Which residue gives this site its character? A tryptophan, set in a strand of the target, an antibiotic biosynthesis monooxygenase from an unclassified Variovorax. Around it lie leucines, a histidine, and both basic and acidic side chains, so the surface offers greasy patches and charges of either sign.

Target sequence: MKKVLRAWTFWIRSHLKEECGAYLDQFVLPELRRQPGNLRAAPLFRDLTDGTTQVVVASIWESMEHIRAYDGGSSAGPTLDPAIRAKILDRDTMVRHYVLDSIDDPALAMLAADELNAGSTGSTNA

What is the binder? A nanobody, which meets the target mainly through its three CDR loops. Residues are numbered straight along each chain, not by an antibody scheme.

Starting binder sequence: EVQLLESGGGLVQPGGSLRLSCAASGRTDNIKLMAWFRQAPGKERELVSEIFHLDDTHYADSVKGRFTISRDNSKNTLYLQMNSLKPEDTAVYYCNAVRLNGGKRASYWGQGTLVTVSS

The two are predicted to dock like this:
Amino acid sequence: MKKVLRAWTFWIRSHLKEECGAYLDQFVLPELRRQPGNLRAAPLFRDLTDGTTQVVVASIWESMEHIRAYDGGSSAGPTLDPAIRAKILDRDTMVRHYVLDSIDDPALAMLAADELNAGSTGSTNA
Amino acid sequence: EVQLLESGGGLVQPGGSLRLSCAASGRTDNIKLMAWFRQAPGKERELVSEIFHLDDTHYADSVKGRFTISRDNSKNTLYLQMNSLKPEDTAVYYCNAVRLNGGKRASYWGQGTLVTVSS
């Protein structure tokens, strides 16, 4: 079964990075992490040279079927509060899906599996 | 396309005030934010202040409490009230607008207006 990366990308002014991270941690990532089949959810940040930051809301899922159960087969990005949307410079209008083919890189395969175990402090029975 | 025209720069003594204006014309629908940047000789351009289309504002730490950004939507004009000016505020000030075109951002700049703070 091939795992799937679900990515939604947007851009902000770099000075908003802390505020953005806090918003994602409080309102966006917990929702993703509760879904059946979600293996990981995390924000990715890349500072650009023009004072902006590319933000990717990344989530890794057991299968495409799990993603469809979560978002109903819609590739539309999330609905955002108008005040939050006003602070986003631009965005992908659709989420993107990438099949993870990790057969050529054992470190990538370990990252997907080991992040679930590393997230459990002293409680893993696996 | 958005055209931006700055005015209001000049020479002022330390402790003085200036009000910069930036008139926007052309395709002004879907502007996400307008901003003031400045560039002092030998330095990189830096963000001074910005106002998002729902009126949230941001100020660089170096100007907080002294500068006030505002706009008049009926005139498509951005303002920067600069009070308690210091020699380190000397720079060319640029108006910037960010507009969405088909979901992609486009950035527009004015030609700049010089502010000199010197006794």
């Amino acid at each position: 079964m091939k795992k799937v990366l679900r990515a939604w990308t947007f851009w902000i002014r770099s000075h908003l990075k802390e505020e953005c991270g806090a918003y994602l941690d409080q309102f966006v990532l917990p929702e993703l992490r509760r879904q059946p089949g979600n293996l990981r959810a995390a924000p990715l940040f890349r500072d650009l040279t023009d004072g902006t930051t590319q933000v990717v809301v990344a989530s890794i899922w057991e299968s495409m079927e799990h993603i469809r159960a979560y978002d109903g087969g819609s590739s539309a990005g999330p609905t955002l509060d108008p005040a939050i949307r006003a602070k986003i410079l631009d965005r992908d209008t659709m989420v993107r899906h990438y099949v993870l083919d990790s057969i050529d890189d054992p470190a990538l395969a370990m990252l997907a599996a080991d992040e679930l175990n590393a997230g459990s402090t002293g409680s893993t029975n696996a | 396309e958005v055209q931006l025209l700055e005015s209001g720069g000049g020479l002022v003594q330390p402790g003085g005030s200036l009000r910069l204006s930036c008139a926007a014309s052309g395709r002004t629908d879907n502007i996400k934010l307008m901003a003031w940047f400045r560039q002092a000789p030998g330095k990189e351009r830096e963000l001074v202040s910005e106002i998002f289309h729902l009126d949230d504002t941001h100020y660089a730490d170096s100007v907080k409490g002294r500068f006030t950004i505002s706009r008049d939507n009926s005139k498509n004009t951005l303002y920067l009230q600069m009070n308690s000016l210091k020699p380190e505020d000397t720079a060319v000030y640029y108006c910037n607008a960010v507009r969405l075109n088909g979901g992609k951002r486009a950035s527009y700049w004015g030609q700049g207006t010089l502010v000199t703070v010197s006794s």

How does the starting binder hold on? In the model, its Arg105 forms salt bridges with target Asp50 and Asp90, its Glu50 with target Arg13, and its Asp56 with target Lys87.

How far can the answers be trusted? The structures and binding verdicts here are all computed; none has been measured, and whether any of these designs really binds is unknown. Each variant is compared with the parent sequence, meaning the best design so far.

State whether Leu100Phe, a replacement in the binder's CDR3, is favourable or unfavourable for binding.

Prediction: Favourable, by a large margin. Leu100 packs only against target Asp90, whereas Phe100 reaches Trp11, Leu89 and Asp90. The likely reason is the larger, aromatic side chain, which has more surface to offer Trp11 and Leu89. The pose also shifts: Phe52 gains contact with Arg13, while Glu50 gives up its salt bridge there. Phe100 joins the parent sequence.

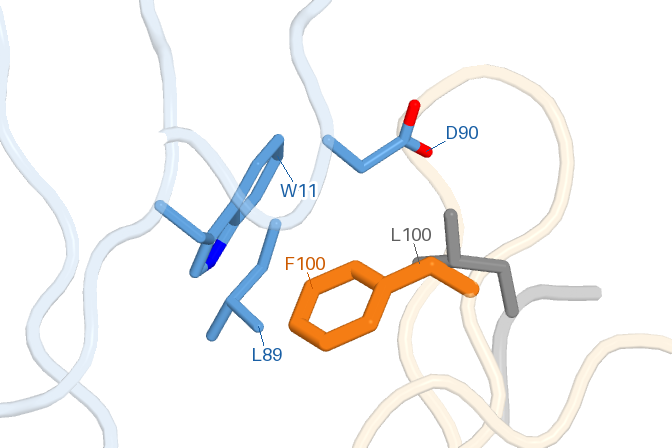
Leu100Phe beside target Trp11, Leu89 and Asp90, with the old side chain gray, the new one orange and the target's residues blue. The close-ups each come from a single predicted structure, whose polar contacts are dashed; only those that persist from model to model count as bonds in the text.

Any binding penalty from Leu33Val in CDR1 together with Val98Asn and Lys104Val in CDR3?

Prediction: Yes, a large one. Val33 still packs on target Arg13 and Leu89, as Leu33 does. Asn98 trades packing on Asp50 for a hydrogen bond to it, and position 104 only grazes Asp90 either way. Elsewhere, Asp56 loses a salt bridge with Arg13 and Arg105 a hydrogen bond to Thr52. Those lost polar links may matter, but three replacements arrive together and none can be singled out. The parent sequence stays as it is.

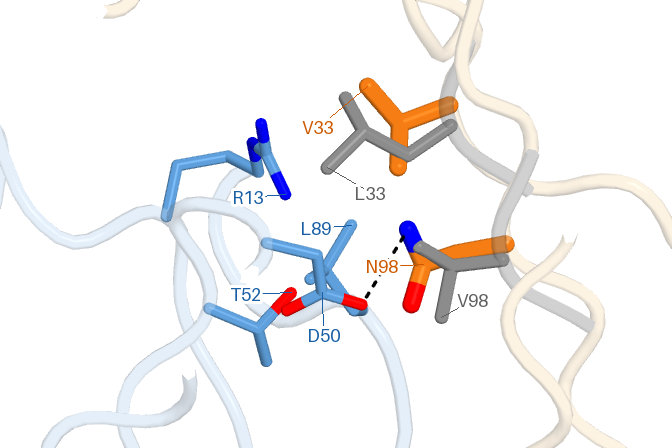
Leu33Val and Val98Asn, with target Arg13, Asp50, Thr52 and Leu89.

With respect to the target, does the variant with Glu50Val, Phe52Trp and His58Ala, all in the binder's CDR2, bind more tightly than the parent sequence?

Prediction: No; binding is far weaker. In the parent sequence Glu50 packs on target Arg13 and hydrogen-bonds to His15, Phe52 packs on Arg13 and Leu89, and His58 packs on His15. The variant's pose is too uncertain for its new contacts to be read. One plausible factor is that valine has no charge to set against Arg13, though the trio cannot be separated. The parent sequence is kept.

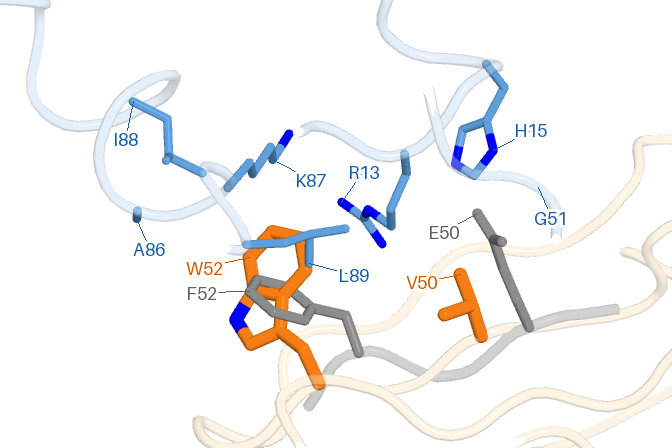
Phe52Trp and Glu50Val, with target Arg13, His15, Gly51, Ala86, Lys87, Ile88 and Leu89.

Would the Leu33Val variant, a single replacement in CDR1, hurt the binder's grip on the target?

Prediction: Yes, it would weaken binding greatly. Leu33 packs on target Arg13 and Leu89; Val33 makes no steady contact, even though Glu50 regains its salt bridge with Arg13. Valine's smaller side chain may be part of the cause, but size cannot be the whole story, since Val33 keeps both contacts in the earlier triple variant. Leu33 remains in the parent sequence.

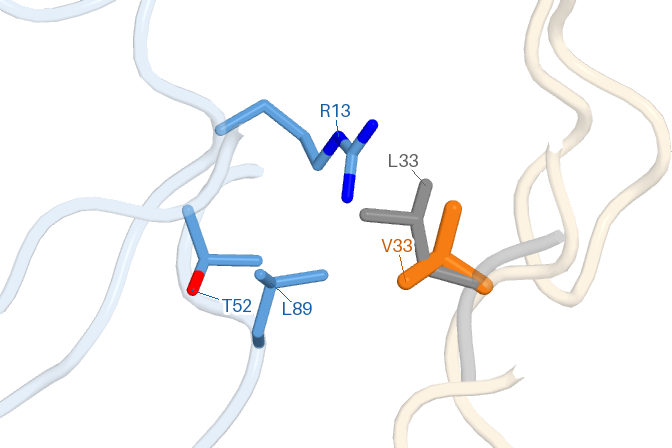
Leu33Val, with target Arg13, Thr52 and Leu89.

Tighter or looser binding after Asn30His in CDR1, His58Asn in CDR2 and Phe100Leu in CDR3?

Prediction: Looser, by a wide margin. Asn30 has no steady target contact to lose, His58 packs on target His15, and Phe100 covers Trp11, Leu89 and Asp90. No reliable pose emerges for the variant. Phe100Leu undoes the replacement that helps on its own, so losing the aromatic ring probably accounts for some of the drop; the shares of the other two are unknown. The parent sequence does not change.

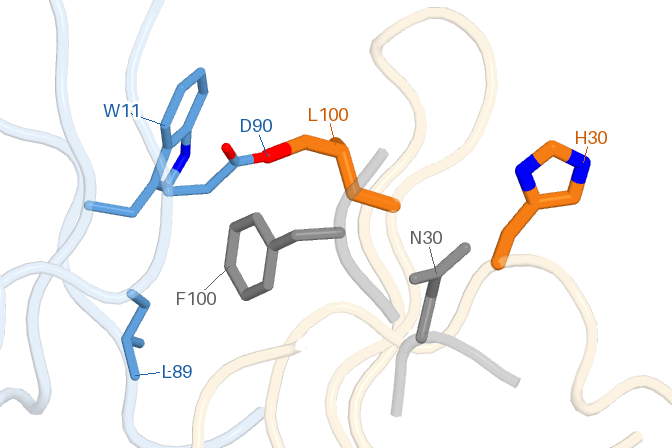
Phe100Leu and Asn30His, with target Trp11, Leu89 and Asp90.

State whether Asn96Ser, Phe100Tyr and Gly102Asn, all in CDR3, are together favourable or unfavourable for binding.

Prediction: Unfavourable, strongly so. Tyr100 still packs on target Trp11, Leu89 and Asp90, and residue 102 keeps its backbone hydrogen bond to Asp90. Asn96 only brushes Asp50, and Ser96 makes no steady contact. Farther along the loop, Arg105 loses a hydrogen bond to Thr52 and Ser107 one to Asp50. These changes look too modest to explain so large a loss, and the three replacements are not separated. The parent sequence stands.

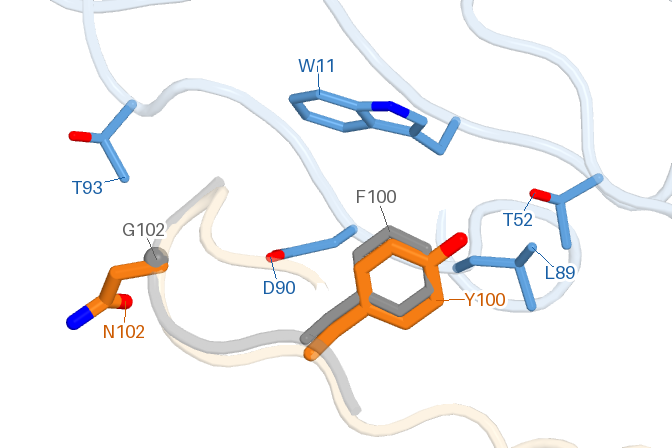
Phe100Tyr and Gly102Asn, with target Trp11, Thr52, Leu89, Asp90 and Thr93.

Any binding penalty from Leu33Val in CDR1 with Leu54Asn and His58Tyr in CDR2?

Prediction: None; it's a bonus, and a plain one. Val33 keeps its packing on target Leu89 but leaves Arg13. Asn54 packs on Ala86, where Leu54 has no steady contact, and Tyr58 packs on His15 as His58 does. The pose shifts, bringing Phe37 and Leu47 onto Arg13, while Asp56 loses its salt bridge there. Tyrosine's larger ring may suit His15, but credit cannot be divided. Leu33Val alone is predicted to be harmful, so its effect depends on its surroundings. Val33, Asn54 and Tyr58 join Phe100 in the parent sequence.

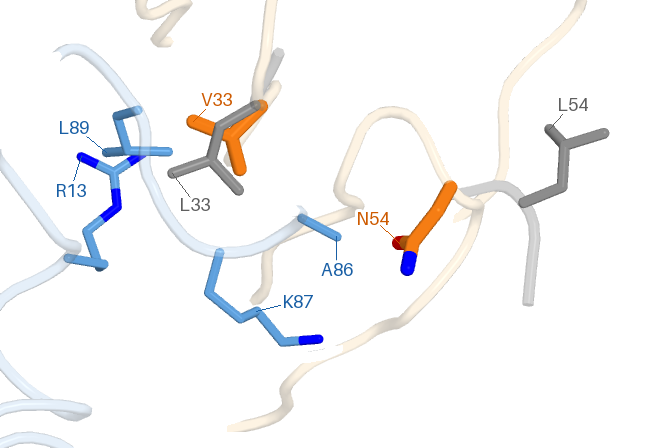
Leu33Val and Leu54Asn, with target Arg13, Ala86, Lys87 and Leu89.

With respect to the target, does the Phe100Asn variant, changed only in CDR3, bind more tightly than the parent sequence?

Prediction: No; binding is far weaker. Phe100 now packs on target Asp90 and Arg91. Asn100 still packs on Asp90 and adds hydrogen bonds to Asp90 and to the backbone of Leu89, yet Asn101 and Gly102 lose their backbone hydrogen bonds to Asp90, and Asp56 loses its salt bridge with Lys87. A small polar side chain probably cannot replace the broad aromatic one. Phe100 stays.

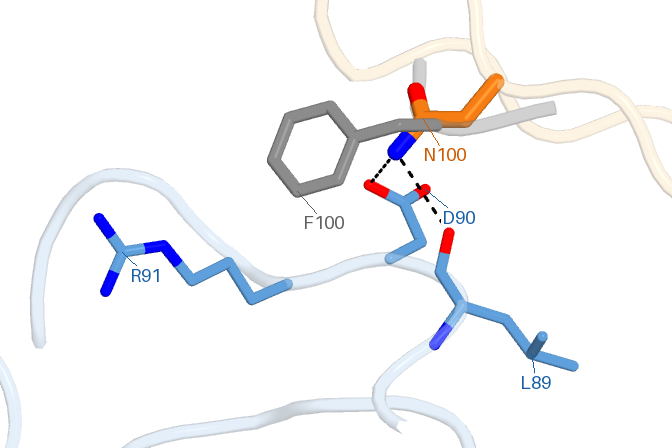
Phe100Asn, with target Leu89, Asp90 and Arg91.

Would the variant with Lys32Thr and Ala35Val in CDR1 and Tyr58Trp in CDR2 hurt the binder's grip on the target?

Prediction: Yes, it would weaken binding severely. In the parent sequence Lys32 packs on target Leu89, Ala35 just grazes Arg13, and Tyr58 packs on His15. The variant's pose cannot be trusted, so there are no new contacts to compare. Threonine's shorter side chain may cover Leu89 less well, but the blame cannot be assigned among three replacements. The parent sequence is retained.

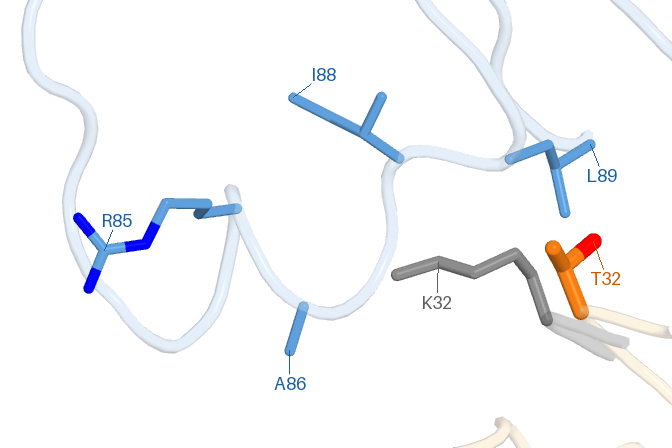
Lys32Thr, with target Arg85, Ala86, Ile88 and Leu89.

Tighter or looser binding after Asp56Ser, a single replacement in CDR2?

Prediction: Looser, and by a lot. Asp56 forms a salt bridge with target Lys87; Ser56 has no steady contact. Phe100 gains packing on Trp11 and Leu89, but Phe37 and Leu47 come away from Arg13. The simplest inference is that uncharged serine cannot replace the attraction between aspartate and lysine. Asp56 stays in the parent sequence.

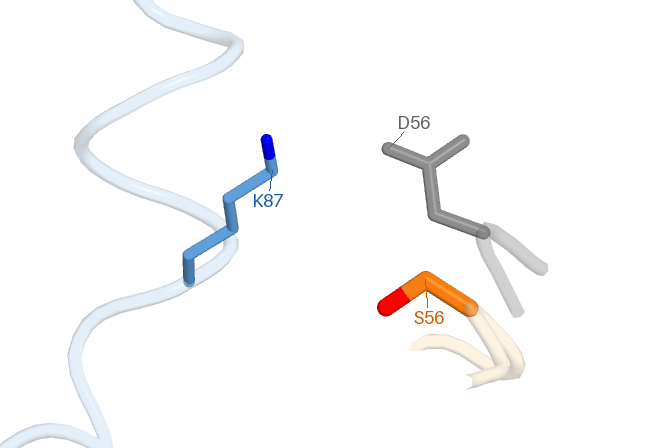
Asp56Ser, with target Lys87.

State whether Arg99Trp, Phe100Asp and Lys104Tyr, all in CDR3, are together favourable or unfavourable for binding.

Prediction: Unfavourable, by a large margin. Residue 99 merely skims target Leu89 and Asp90 before and after, and residue 104 keeps its backbone hydrogen bond to Asp90. The clearest change is at position 100, where packing on Asp90 and Arg91 gives way to a negative charge close to Asp90. Repulsion between like charges is a likely contributor, though the other two replacements may also count. The parent sequence holds.

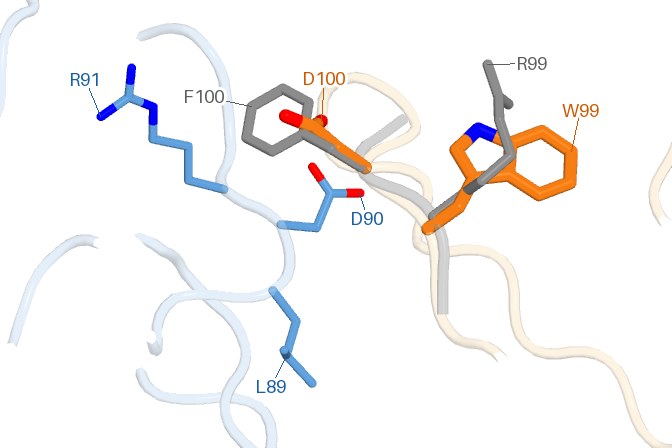
Phe100Asp and Arg99Trp, with target Leu89, Asp90 and Arg91.

Any binding penalty from Phe52Ser, made alone in CDR2?

Prediction: Yes, a large penalty. Phe52 packs on target Lys87 and Leu89, and Ser52 has no steady contact with either. The pose shifts; Phe100 gains Trp11, but Phe37 and Leu47 lose Arg13. Serine is probably too small and polar to fill the place of an aromatic ring here. Phe52 is kept.

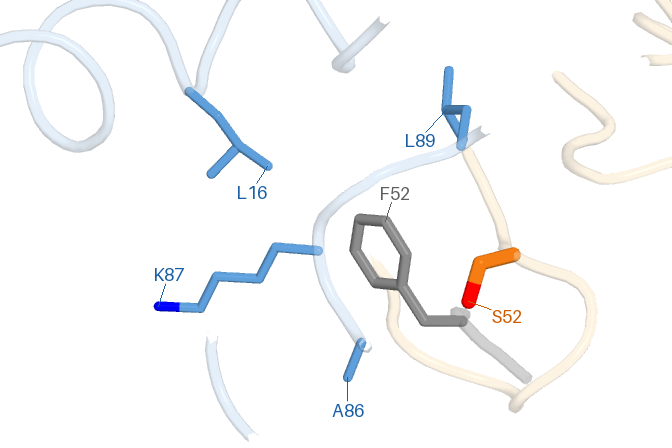
Phe52Ser, with target Leu16, Ala86, Lys87 and Leu89.

With respect to the target, does the variant with Lys32Gln in CDR1, Phe52Glu in CDR2 and Gly103Ser in CDR3 bind more tightly than the parent sequence?

Prediction: No; binding is much weaker. Gln32 only skims target Leu89, where Lys32 packs. Glu52 gives up packing on Lys87 and Leu89 for glancing contacts with Arg13, Ala86 and Leu89. Ser103 gains packing on Trp11 and keeps hydrogen bonds to Asp90 and Arg91. The lost aromatic surface at position 52 is a reasonable suspect, but not an isolated one. The parent sequence remains.

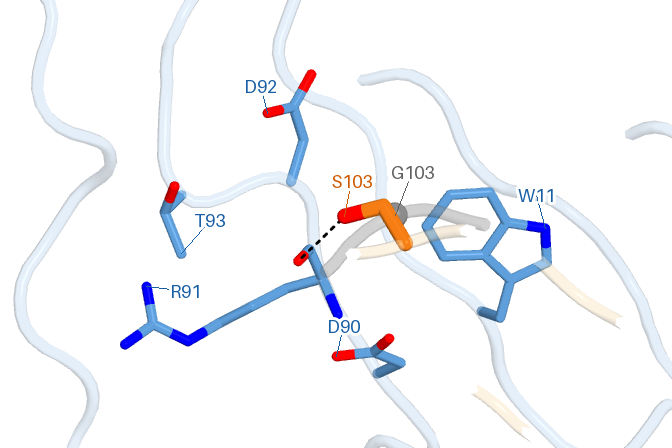
Gly103Ser, with target Trp11, Asp90, Arg91, Asp92 and Thr93.

Would the Tyr58Arg variant, a lone CDR2 replacement, hurt the binder's grip on the target?

Prediction: Yes, it would weaken binding greatly. Tyr58 packs on target His15; Arg58 does too, and adds a hydrogen bond. Contacts at His15 therefore don't explain the loss. The pose shifts, with Val33 leaving Leu89 and both Phe37 and Leu47 leaving Arg13. Losing the aromatic ring may matter, but that is only a guess. Tyr58 stays.

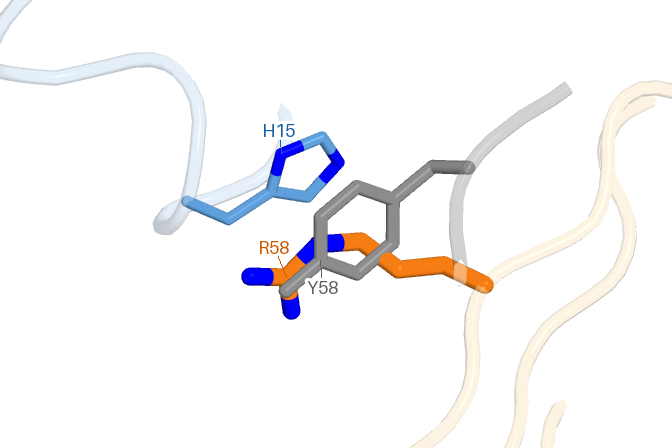
Tyr58Arg, with target His15.

Tighter or looser binding after Ala35Gln in CDR1, Tyr58Asn in CDR2 and Arg105Gln in CDR3?

Prediction: Looser, by a large margin. Arg105 packs on target Trp11 and Asp90, forms a salt bridge with Asp50 and makes a backbone hydrogen bond to Asp90. Tyr58 packs on His15, and Ala35 barely meets Arg13. The variant's pose is unreliable, but uncharged glutamine cannot form Arg105's salt bridge, which probably contributes. The three effects remain entangled, and the parent sequence is unchanged.

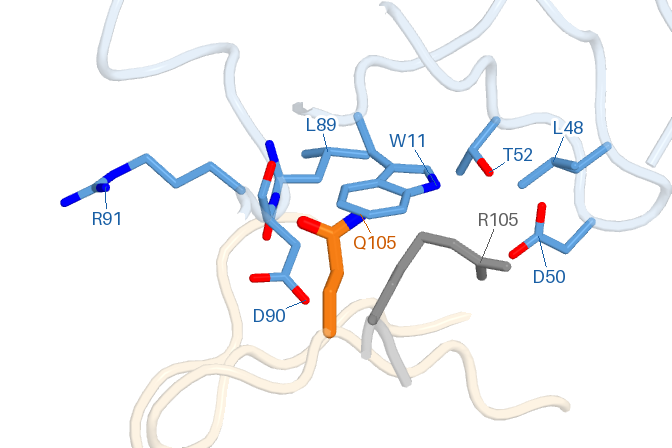
Arg105Gln, with target Trp11, Leu48, Asp50, Thr52, Leu89, Asp90 and Arg91.

Which design comes out best overall? The one carrying Leu33Val, Leu54Asn, His58Tyr and Leu100Phe, predicted to bind far better than the starting binder.

Final binder sequence: EVQLLESGGGLVQPGGSLRLSCAASGRTDNIKVMAWFRQAPGKERELVSEIFHNDDTYYADSVKGRFTISRDNSKNTLYLQMNSLKPEDTAVYYCNAVRFNGGKRASYWGQGTLVTVSS

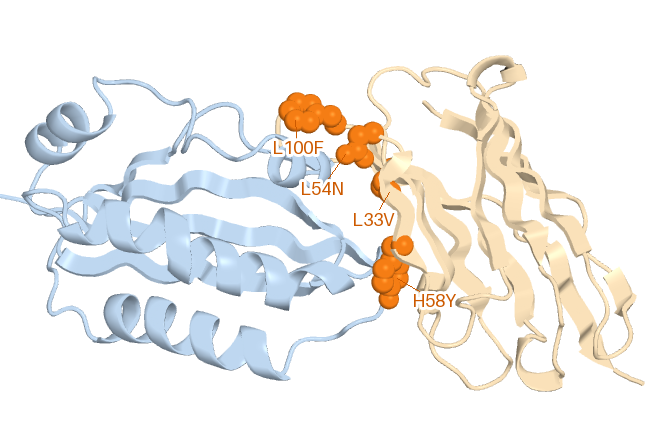
The whole final complex, with the target pale blue, the binder pale orange and the side chains that differ from the start shown as orange spheres.

What does this target want from a binder?

Prediction: An aromatic residue at binder position 100, beside target Leu89, Asp90 and Arg91. Phenylalanine is favored over leucine and asparagine in single replacements; tyrosine and aspartate appear only in losing combinations. Position 52 also favors phenylalanine, against Lys87 and Leu89, with serine alone clearly worse. Position 56 needs a negative charge for Lys87. At position 58, tyrosine is favored over arginine near His15, while the verdict on tryptophan is clouded by its companions.

Glu50 facing Arg13 and Arg105 facing Asp50 look worth keeping, although each is tested only in company. Position 33 depends on context: valine is harmful alone in one background, yet part of a winning trio. The predictions advise against placing a negative charge beside Asp90, swapping the key aromatics for small polar residues, or counting on one new hydrogen bond to repay lost packing.